Mutating a minibinder against a cyclic nucleotide-binding domain

The target is a cyclic nucleotide-binding domain-containing protein from Bacteria candidate phyla.

Target sequence: MNLLLTILKTVPFFQSLTEEQHLSIIEHIMMQYFPAHYKLFEKGVLGSAMYIIKSGVVRIYDEKGDLANLGEGDFFGEMALIESEPRNAGAETLSDCEIFVLNKEDFAALMQKSPPIAQKVEEAYRARKAQNQSNAA

Starting binder sequence: QEKTIAEHLERFIRFVEEQGPNVTFPPPPPGEGPPPDPNTPSGAIEVLMNFYRDYKRKKGVEDPEEARRAALAKARELRDAAQ

Folding the sequences together gives this model.
Amino acid sequence: MNLLLTILKTVPFFQSLTEEQHLSIIEHIMMQYFPAHYKLFEKGVLGSAMYIIKSGVVRIYDEKGDLANLGEGDFFGEMALIESEPRNAGAETLSDCEIFVLNKEDFAALMQKSPPIAQKVEEAYRARKAQNQSNAA
Amino acid sequence: QEKTIAEHLERFIRFVEEQGPNVTFPPPPPGEGPPPDPNTPSGAIEVLMNFYRDYKRKKGVEDPEEARRAALAKARELRDAAQ
Repeated sequence: MNLLLTILKTVPFFQSLTEEQHLSIIEHIMMQYFPAHYKLFEKGVLGSAMYIIKSGVVRIYDEKGDLANLGEGDFFGEMALIESEPRNAGAETLSDCEIFVLNKEDFAALMQKSPPIAQKVEEAYRARKAQNQSNAA
Repeated sequence: QEKTIAEHLERFIRFVEEQGPNVTFPPPPPGEGPPPDPNTPSGAIEVLMNFYRDYKRKKGVEDPEEARRAALAKARELRDAAQ
């Protein structure tokens, strides 16, 4: 049995995928280990990946302070891919993390092939965009 | 019980064992910072990731299982020294 496939099926973000879709995505998706206090990216840097947290805690922040702490099942980094713009916040691990890294090509494929995933990502995008506009005011 | 360097290394070892021969690690963090401090939990992991990256660069990609085994051996050495 493919261990990555088994793990992928336990992650809420991917649970709406069909078996065929799970088999397709494991060909391209990576799960990586990040130690605590690892800076995944800084605000203003061009982004090429989205992140889905399998385990651990990630802090989202900017020059004003902490914006959010994200945990198991949460995702981040989607805004830069959707907007084709530099990162609008920084991301740093607060614990050891296991994180799925979804490159821009795989992200685009998921958004086209899975309406439930696309809806979930778009809902988070809109909520976070509205929150960012409120905080910037 | 407080997470020790040895406990962090044990979790890292289990992750690498579970990933198999094609394990990869993220690129080094962006920007300039001090070199990782192996006497901290996160620094020890960063040292191991750098060891793996350097091993693959020097050896190429001809045998990813060799690089994985070398990283595991180094990780076990550091874990044992930290206990």

Every structure and binding effect described here is computed, and none has been measured.

1. True or false: relative to the starting design, Arg11→Glu/Gln19→Arg would favor binding. Prediction: False; it would strongly disfavor binding. In the binder's first helix, Arg11 lies against target Tyr33 and hydrogen-bonds to target Ser55, while Gln19 only grazes target Met31. The candidate has no reliable binding pose. Glutamate may be repelled by the target's nearby Asp96 and Glu98, but the two mutations cannot be judged separately. The starting binder remains the working design.

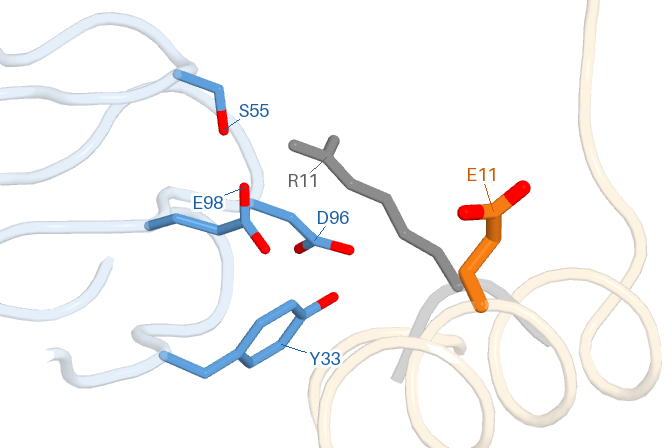
Arg11→Glu near target Tyr33, Ser55, Asp96 and Glu98, with the old side chain gray, the new one orange and target residues blue. In every panel, a dashed line is a polar contact in that particular model; only those that persist from model to model count as bonds in the text.

2. Is Pro26→Gly a good idea or a bad idea for binding? Prediction: Bad idea; binding drops sharply. Pro26 sits in the binder's proline-rich loop and rests on target Gln32, Phe34 and Tyr38. With glycine, no dependable complex emerges. Removing the ring probably costs both a surface that suits aromatic neighbors and the stiffness that holds the loop in shape. Pro26 stays.

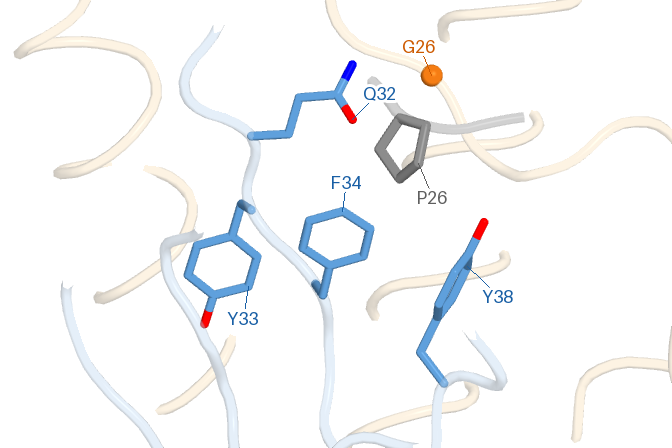
Pro26→Gly, with the candidate laid onto the earlier design's pose, beside target Gln32, Tyr33, Phe34 and Tyr38.

3. Does Arg11→Tyr damage the interface? Prediction: Yes, binding likely suffers badly. The binder's arginine offers a flexible stalk to target Tyr33 and a hydrogen bond to target Ser55, and the tyrosine candidate finds no convincing pose. A rigid, neutral ring may be unable to do both jobs, and it brings no positive charge to this acidic corner of the target. Arg11 is retained.

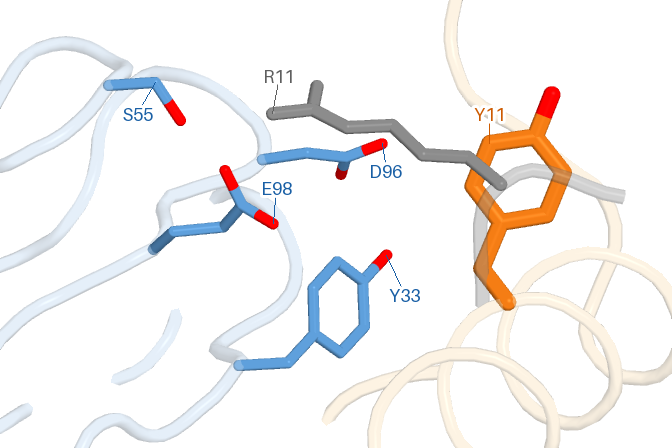
Arg11→Tyr beside target Tyr33, Ser55, Asp96 and Glu98.

4. True or false: Phe25→Tyr/Ser42→Asn would improve on the working design. Prediction: False; it would greatly weaken binding. Binder Phe25, in the loop, only brushes target Gln32, and binder Ser42, in the second helix, is just within reach of target Pro35 and Ala36. Both replacements are somewhat larger, and the candidate's placement becomes uncertain. Such faint contacts do not explain so large a loss, and neither mutation is kept.

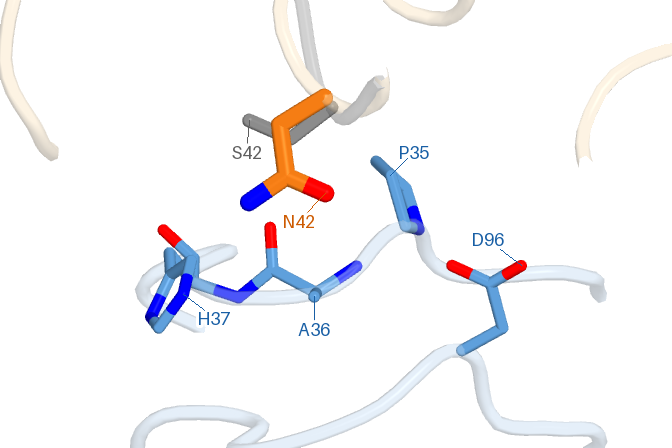
Ser42→Asn, with the candidate laid onto the earlier design's pose, near target Pro35, Ala36, His37 and Asp96.

5. Phe15→Trp/Pro29→Lys: good or bad for binding? Prediction: Bad; affinity falls steeply. Phe15, on the binder's first helix, nestles among target Met31, Gln32, Tyr33 and Glu98, and the loop's Pro29 leans on target Tyr38. No trustworthy pose remains after the change. Tryptophan may be too bulky for its site, or lysine may loosen the loop and lose the ring-to-ring fit. Both are discarded.

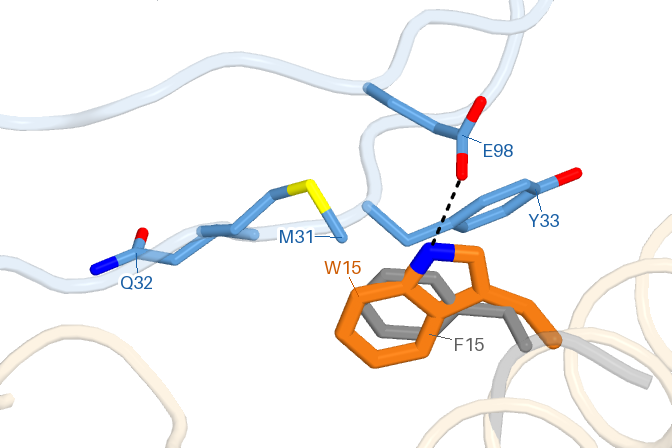
Phe15→Trp among target Met31, Gln32, Tyr33 and Glu98.

6. Would His8→Asn harm binding to the target? Prediction: Yes, likely a great deal. His8, early in the binder's first helix, hydrogen-bonds to target Asp96, and the asparagine candidate cannot be placed with confidence. Asparagine can also donate a hydrogen bond, but it is shorter and may not present its donor where the carboxylate needs it. The working design keeps His8.

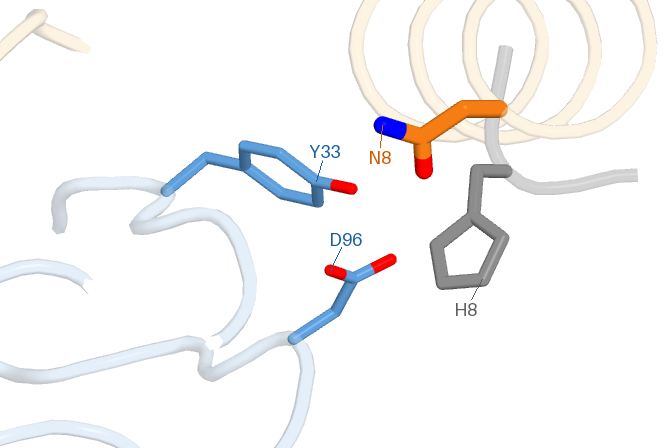
His8→Asn near target Tyr33 and Asp96.

7. True or false: Thr24→Ser/Glu46→Lys would strengthen binding. Prediction: False; it would weaken binding. Thr24, in the binder's loop, makes only glancing contact with target Met30 and Gln32, as does Glu46, in the second helix, with target Pro35 and Tyr38. The pair removes a methyl group and reverses a charge, leaving no well-defined pose. The contacts give no clear cause, and the pair is set aside.

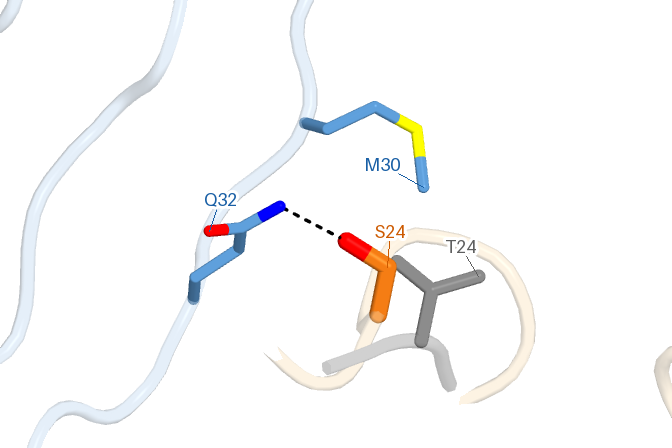
Thr24→Ser beside target Met30 and Gln32.

8. Is His8→Lys a good move or a bad one? Prediction: A bad one; binding drops heavily. Lysine could in principle replace the binder histidine's hydrogen bond to target Asp96 with a salt bridge, yet the candidate settles into no credible pose. Together with the asparagine result, this suggests that the ring's shape and reach matter more than simply supplying a donor or a charge. His8 stays.

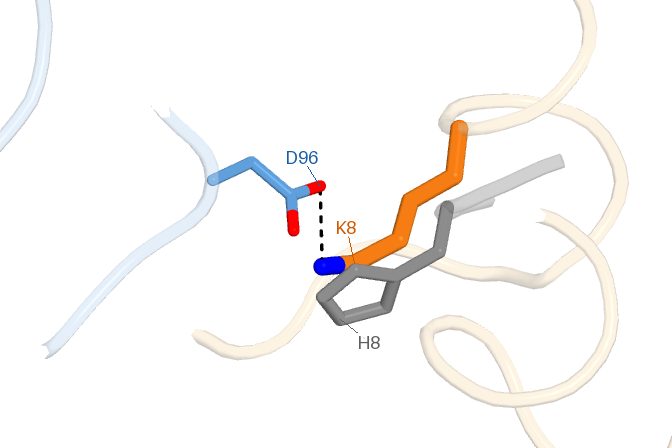
His8→Lys beside target Asp96.

9. Does Gln19→Asn hurt the interface? Prediction: No, it likely benefits binding. Near the end of the binder's first helix, Gln19 hardly reaches target Met31, whereas the shorter Asn19 sits against it. Binder Asn22 now also contacts target Leu4 and hydrogen-bonds to the backbone of target Ile26 and Ile29, although binder Met49 loses touch with target Tyr33. The smaller amide may let the start of the loop settle closer to the target. This candidate becomes the working design.

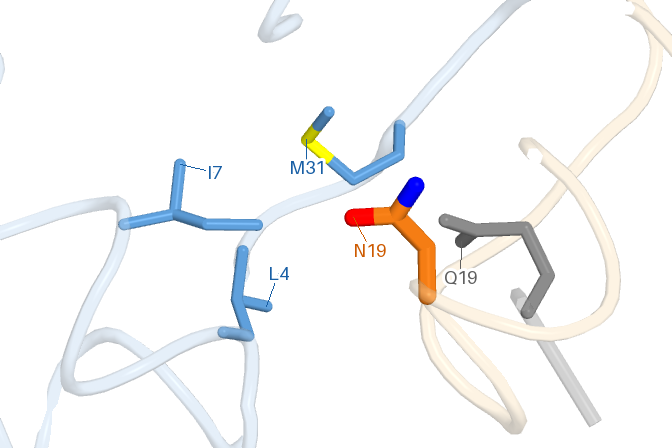
Gln19→Asn near target Leu4, Ile7 and Met31.

10. True or false: relative to the working design, Glu46→Lys would favor binding. Prediction: True. In the binder's second helix, Glu46 now lies against target Tyr38; Lys46 lies against target Pro35 instead, and binder Ser42 gives up its contact with that proline. Lysine's long hydrocarbon stem may suit the proline ring, but no salt bridge appears and the contacts explain the gain only partly. The mutation was part of the unfavorable pair in candidate 7, before Asn19 was present. Lys46 now joins the working design.

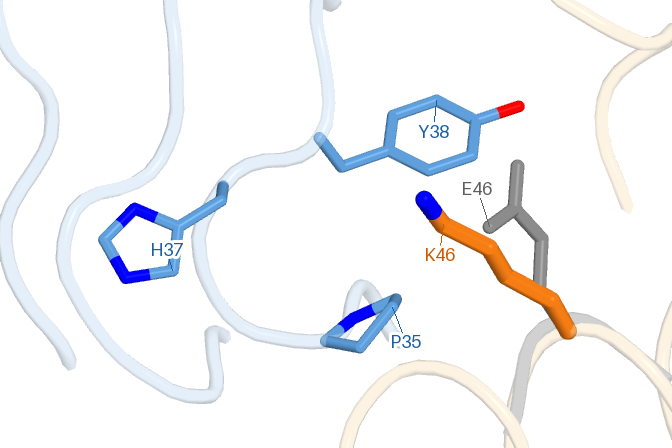
Glu46→Lys near target Pro35, His37 and Tyr38.

11. Ile45→Val: good idea or bad idea? Prediction: Bad idea; affinity drops a long way. Valine at this position in the binder's second helix still meets target Tyr33 and Pro35, as isoleucine does, but across the interface binder Glu18 loses its contact with target Leu3. One carbon fewer may leave a looser hydrophobic fit and let the binder rock slightly. Ile45 is kept.

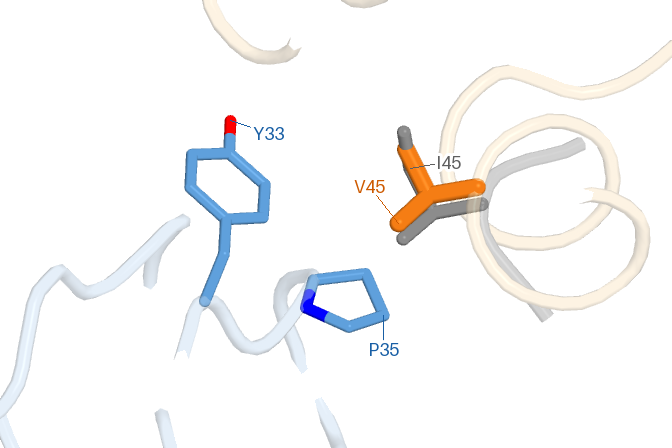
Ile45→Val beside target Tyr33 and Pro35.

12. Would Pro30→Tyr damage binding? Prediction: Yes, likely severely. Neither proline nor tyrosine at this binder loop position touches the target consistently, and the only new contact is between binder Lys46 and target Tyr38. The contacts therefore do not account for the loss. Proline may be helping to fix the loop's shape, and it stays in the working design.

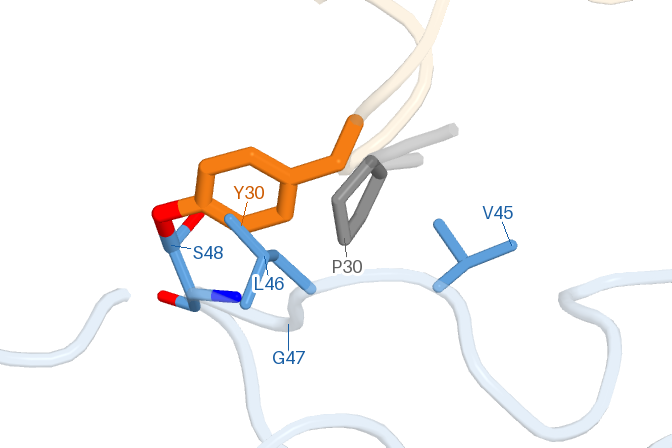
Pro30→Tyr, with the old binder laid onto the new pose, shown with target Val45, Leu46, Gly47 and Ser48.

13. True or false: Asn19→Glu/Pro26→Trp would help binding. Prediction: False; it would strongly disfavor binding. In the working design, binder Asn19 rests on target Met31 and binder Pro26 on target Gln32 and Phe34. The candidate has no reliable pose. Glutamate brings back a longer side chain and adds charge beside a methionine, while tryptophan swaps a compact, rigid residue for a bulky one. Either could be responsible, and both are dropped.

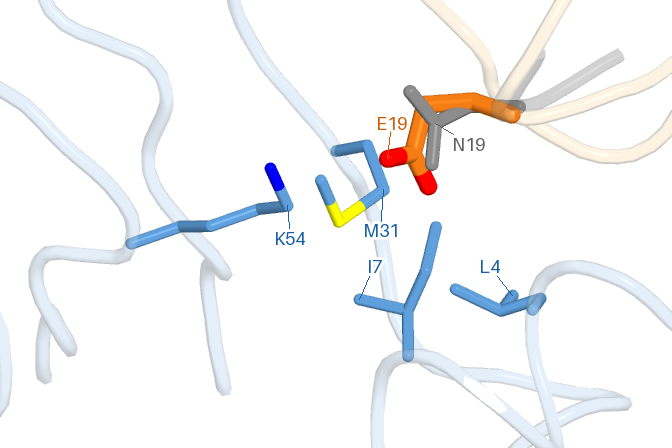
Asn19→Glu, with the candidate laid onto the earlier design's pose, near target Leu4, Ile7, Met31 and Lys54.

14. Is Thr24→Leu good or bad for affinity? Prediction: Bad; it falls sharply. Binder Thr24 now lies on target Met30, pairs backbone to backbone with Met31 and hydrogen-bonds to Gln32. Leucine keeps the first two interactions but can only press against Gln32, and the pose shifts. Binder Lys3 gains a salt bridge to target Asp96, while binder Arg11, Pro26 and Ser42 lose their links to target Ser55, Phe34 and Ala36, respectively. Extra bulk and the missing hydroxyl probably unseat the loop, so Thr24 stays.

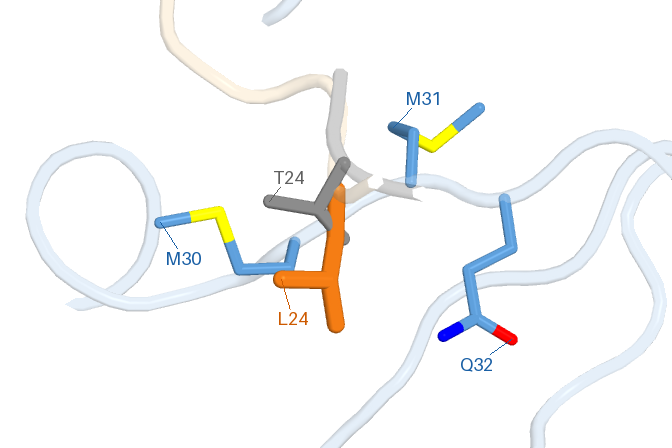
Thr24→Leu beside target Met30, Met31 and Gln32.

15. Does Thr24→Val/Ser42→Ala weaken the interface? Prediction: Yes, binding likely suffers greatly. Each mutation removes a hydroxyl from the binder. Val24 keeps the contact with target Met30 and the backbone pairing with Met31 but loses the hydrogen bond to Gln32. Ala42 loses serine's hydrogen bond to the backbone of target Ala36 and only skims Pro35 and Ala36. A new salt bridge from binder Arg11 to target Asp96 does not compensate. This candidate cannot show which loss matters more, and it is not kept.

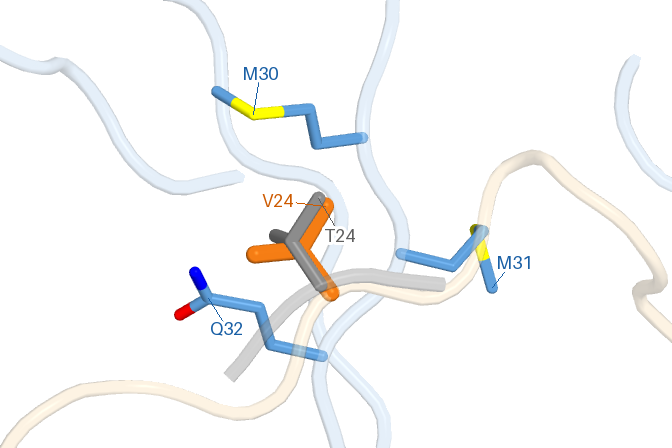
Thr24→Val beside target Met30, Met31 and Gln32.

16. True or false: Ser42→Ala alone would favor binding. Prediction: False; binding would be about the same. The binder gives up its hydrogen bond to the backbone of target Ala36, and the alanine methyl rests on target Pro35, apparently an even trade. That points to Val24 as the main problem in candidate 15. Since valine is nearly the same shape as threonine, the hydroxyl at position 24 seems to be what counts. The working design keeps Ser42.

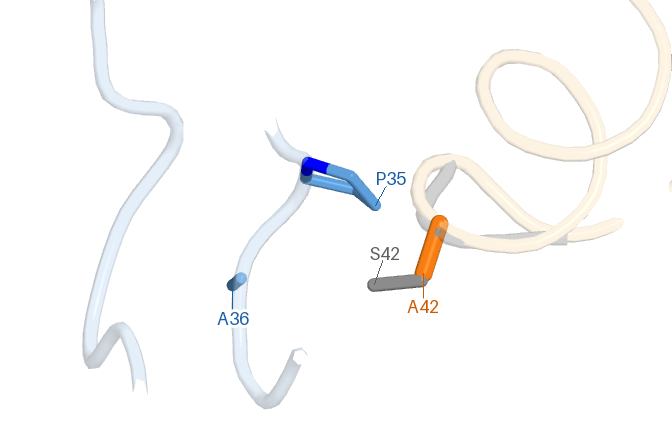
Ser42→Ala beside target Pro35 and Ala36.

17. His8→Leu: a good or a bad choice? Prediction: Bad; binding declines steeply. Leucine suits a helix, but it cannot replace the binder histidine's hydrogen bond to target Asp96, and the complex becomes ill-defined. With amide, charged and hydrophobic replacements all faring poorly, the site appears to need histidine's particular combination of shape and polarity. His8 remains.

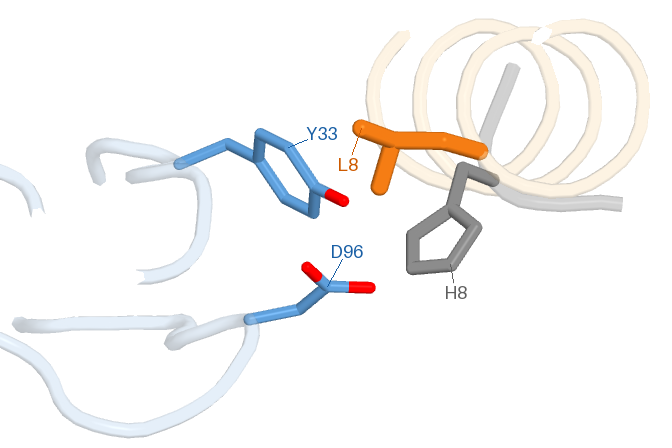
His8→Leu near target Tyr33 and Asp96.

18. Would Arg11→Thr/Phe12→Trp impair binding? Prediction: Yes, binding likely suffers. Both positions in the binder's first helix still contact target Tyr33. However, the short, neutral threonine loses the hydrogen bond to target Ser55 and the salt bridge to target Glu98 that Arg11 makes in the working design. That loss is a plausible cause and fits the other Arg11 replacements, though the larger ring of Trp12 may contribute. Neither mutation is carried forward.

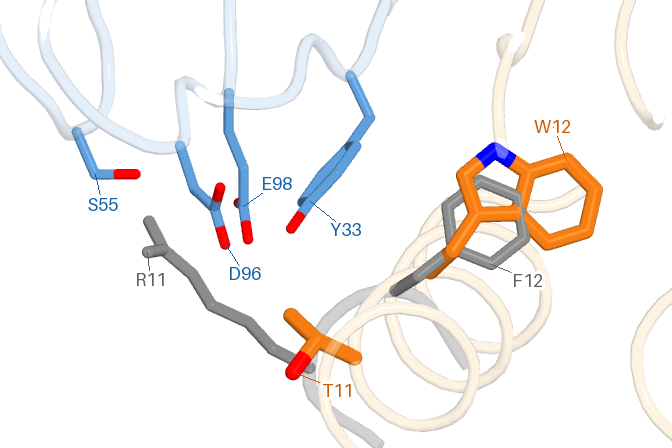
Arg11→Thr/Phe12→Trp near target Tyr33, Ser55, Asp96 and Glu98.

19. True or false: Thr24→Ser/Met49→Ile would bind better than the working design. Prediction: True. Binder Ser24 preserves threonine's contact with target Met30, backbone pairing with Met31 and hydrogen bond to Gln32. In the second helix, Ile49 keeps methionine's contact with target Tyr38 but leaves Pro35. Binder Lys46 gains target Tyr38, and binder Pro30 now reaches target Lys39 and Glu42. The more compact side chains may let the loop settle further onto the target, though neither mutation can be credited alone. Unlike in candidate 7, Ser24 arrives with its hydrogen bonds already established. Both mutations are kept.

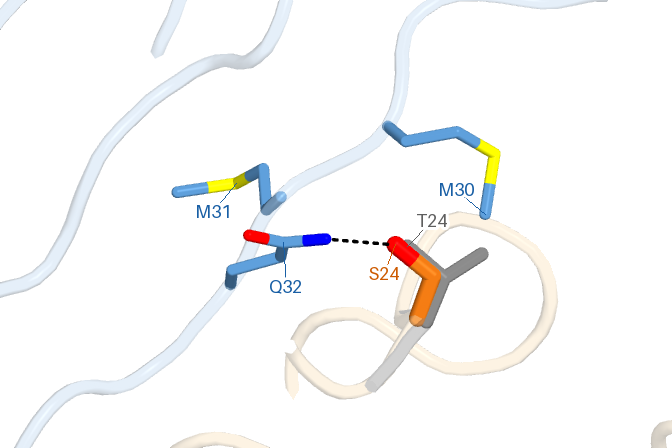
Thr24→Ser beside target Met30, Met31 and Gln32.

Candidate 19 is the best design overall. It carries Gln19→Asn/Thr24→Ser/Glu46→Lys/Met49→Ile, has a confidently modelled interface and is predicted to bind far better than the starting design.

Final binder sequence: QEKTIAEHLERFIRFVEENGPNVSFPPPPPGEGPPPDPNTPSGAIKVLINFYRDYKRKKGVEDPEEARRAALAKARELRDAAQ

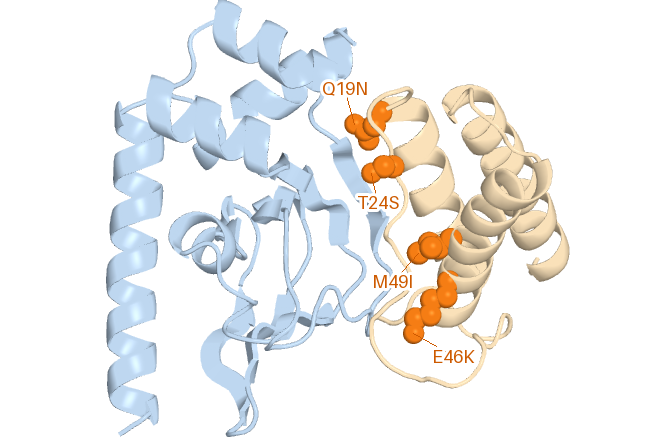
The final complex, with the target pale blue, the binder pale orange and the side chains that differ from the start shown as orange spheres.

What does this target want from a binder? The predictions favor close coverage of its surface from Met30 to Tyr38, with well-placed polar groups at the edges. On the binder's first helix, that means aromatic Phe12 and Phe15 against target Tyr33, His8 for target Asp96, and a long, positive Arg11 for target Ser55 and Glu98. A short amide at position 19 fits against target Met31, and comes with binder Asn22 hydrogen-bonding to the target's backbone.

In the binder's loop, the predictions favor a small hydroxyl-bearing residue at position 24 for target Gln32, and prolines at 26, 29 and 30. In the final model these rings lie along target Phe34, Tyr38 and the stretch from Lys39 to Glu42. On the second helix, they favor a full-sized isoleucine at 45 against target Tyr33 and Pro35, and lysine at 46 once Asn19 is present. Ile49 against target Tyr38 is supported only together with Ser24, and position 42 accepts serine or alanine.

The changes to avoid, on these predictions, are replacing His8 or Arg11, putting a purely hydrophobic residue at 24, shortening Ile45 and giving up the loop prolines tested here. No candidate that introduces a larger aromatic ring is predicted to bind better, and a new salt bridge does not rescue one that loses the hydrogen bond to target Gln32.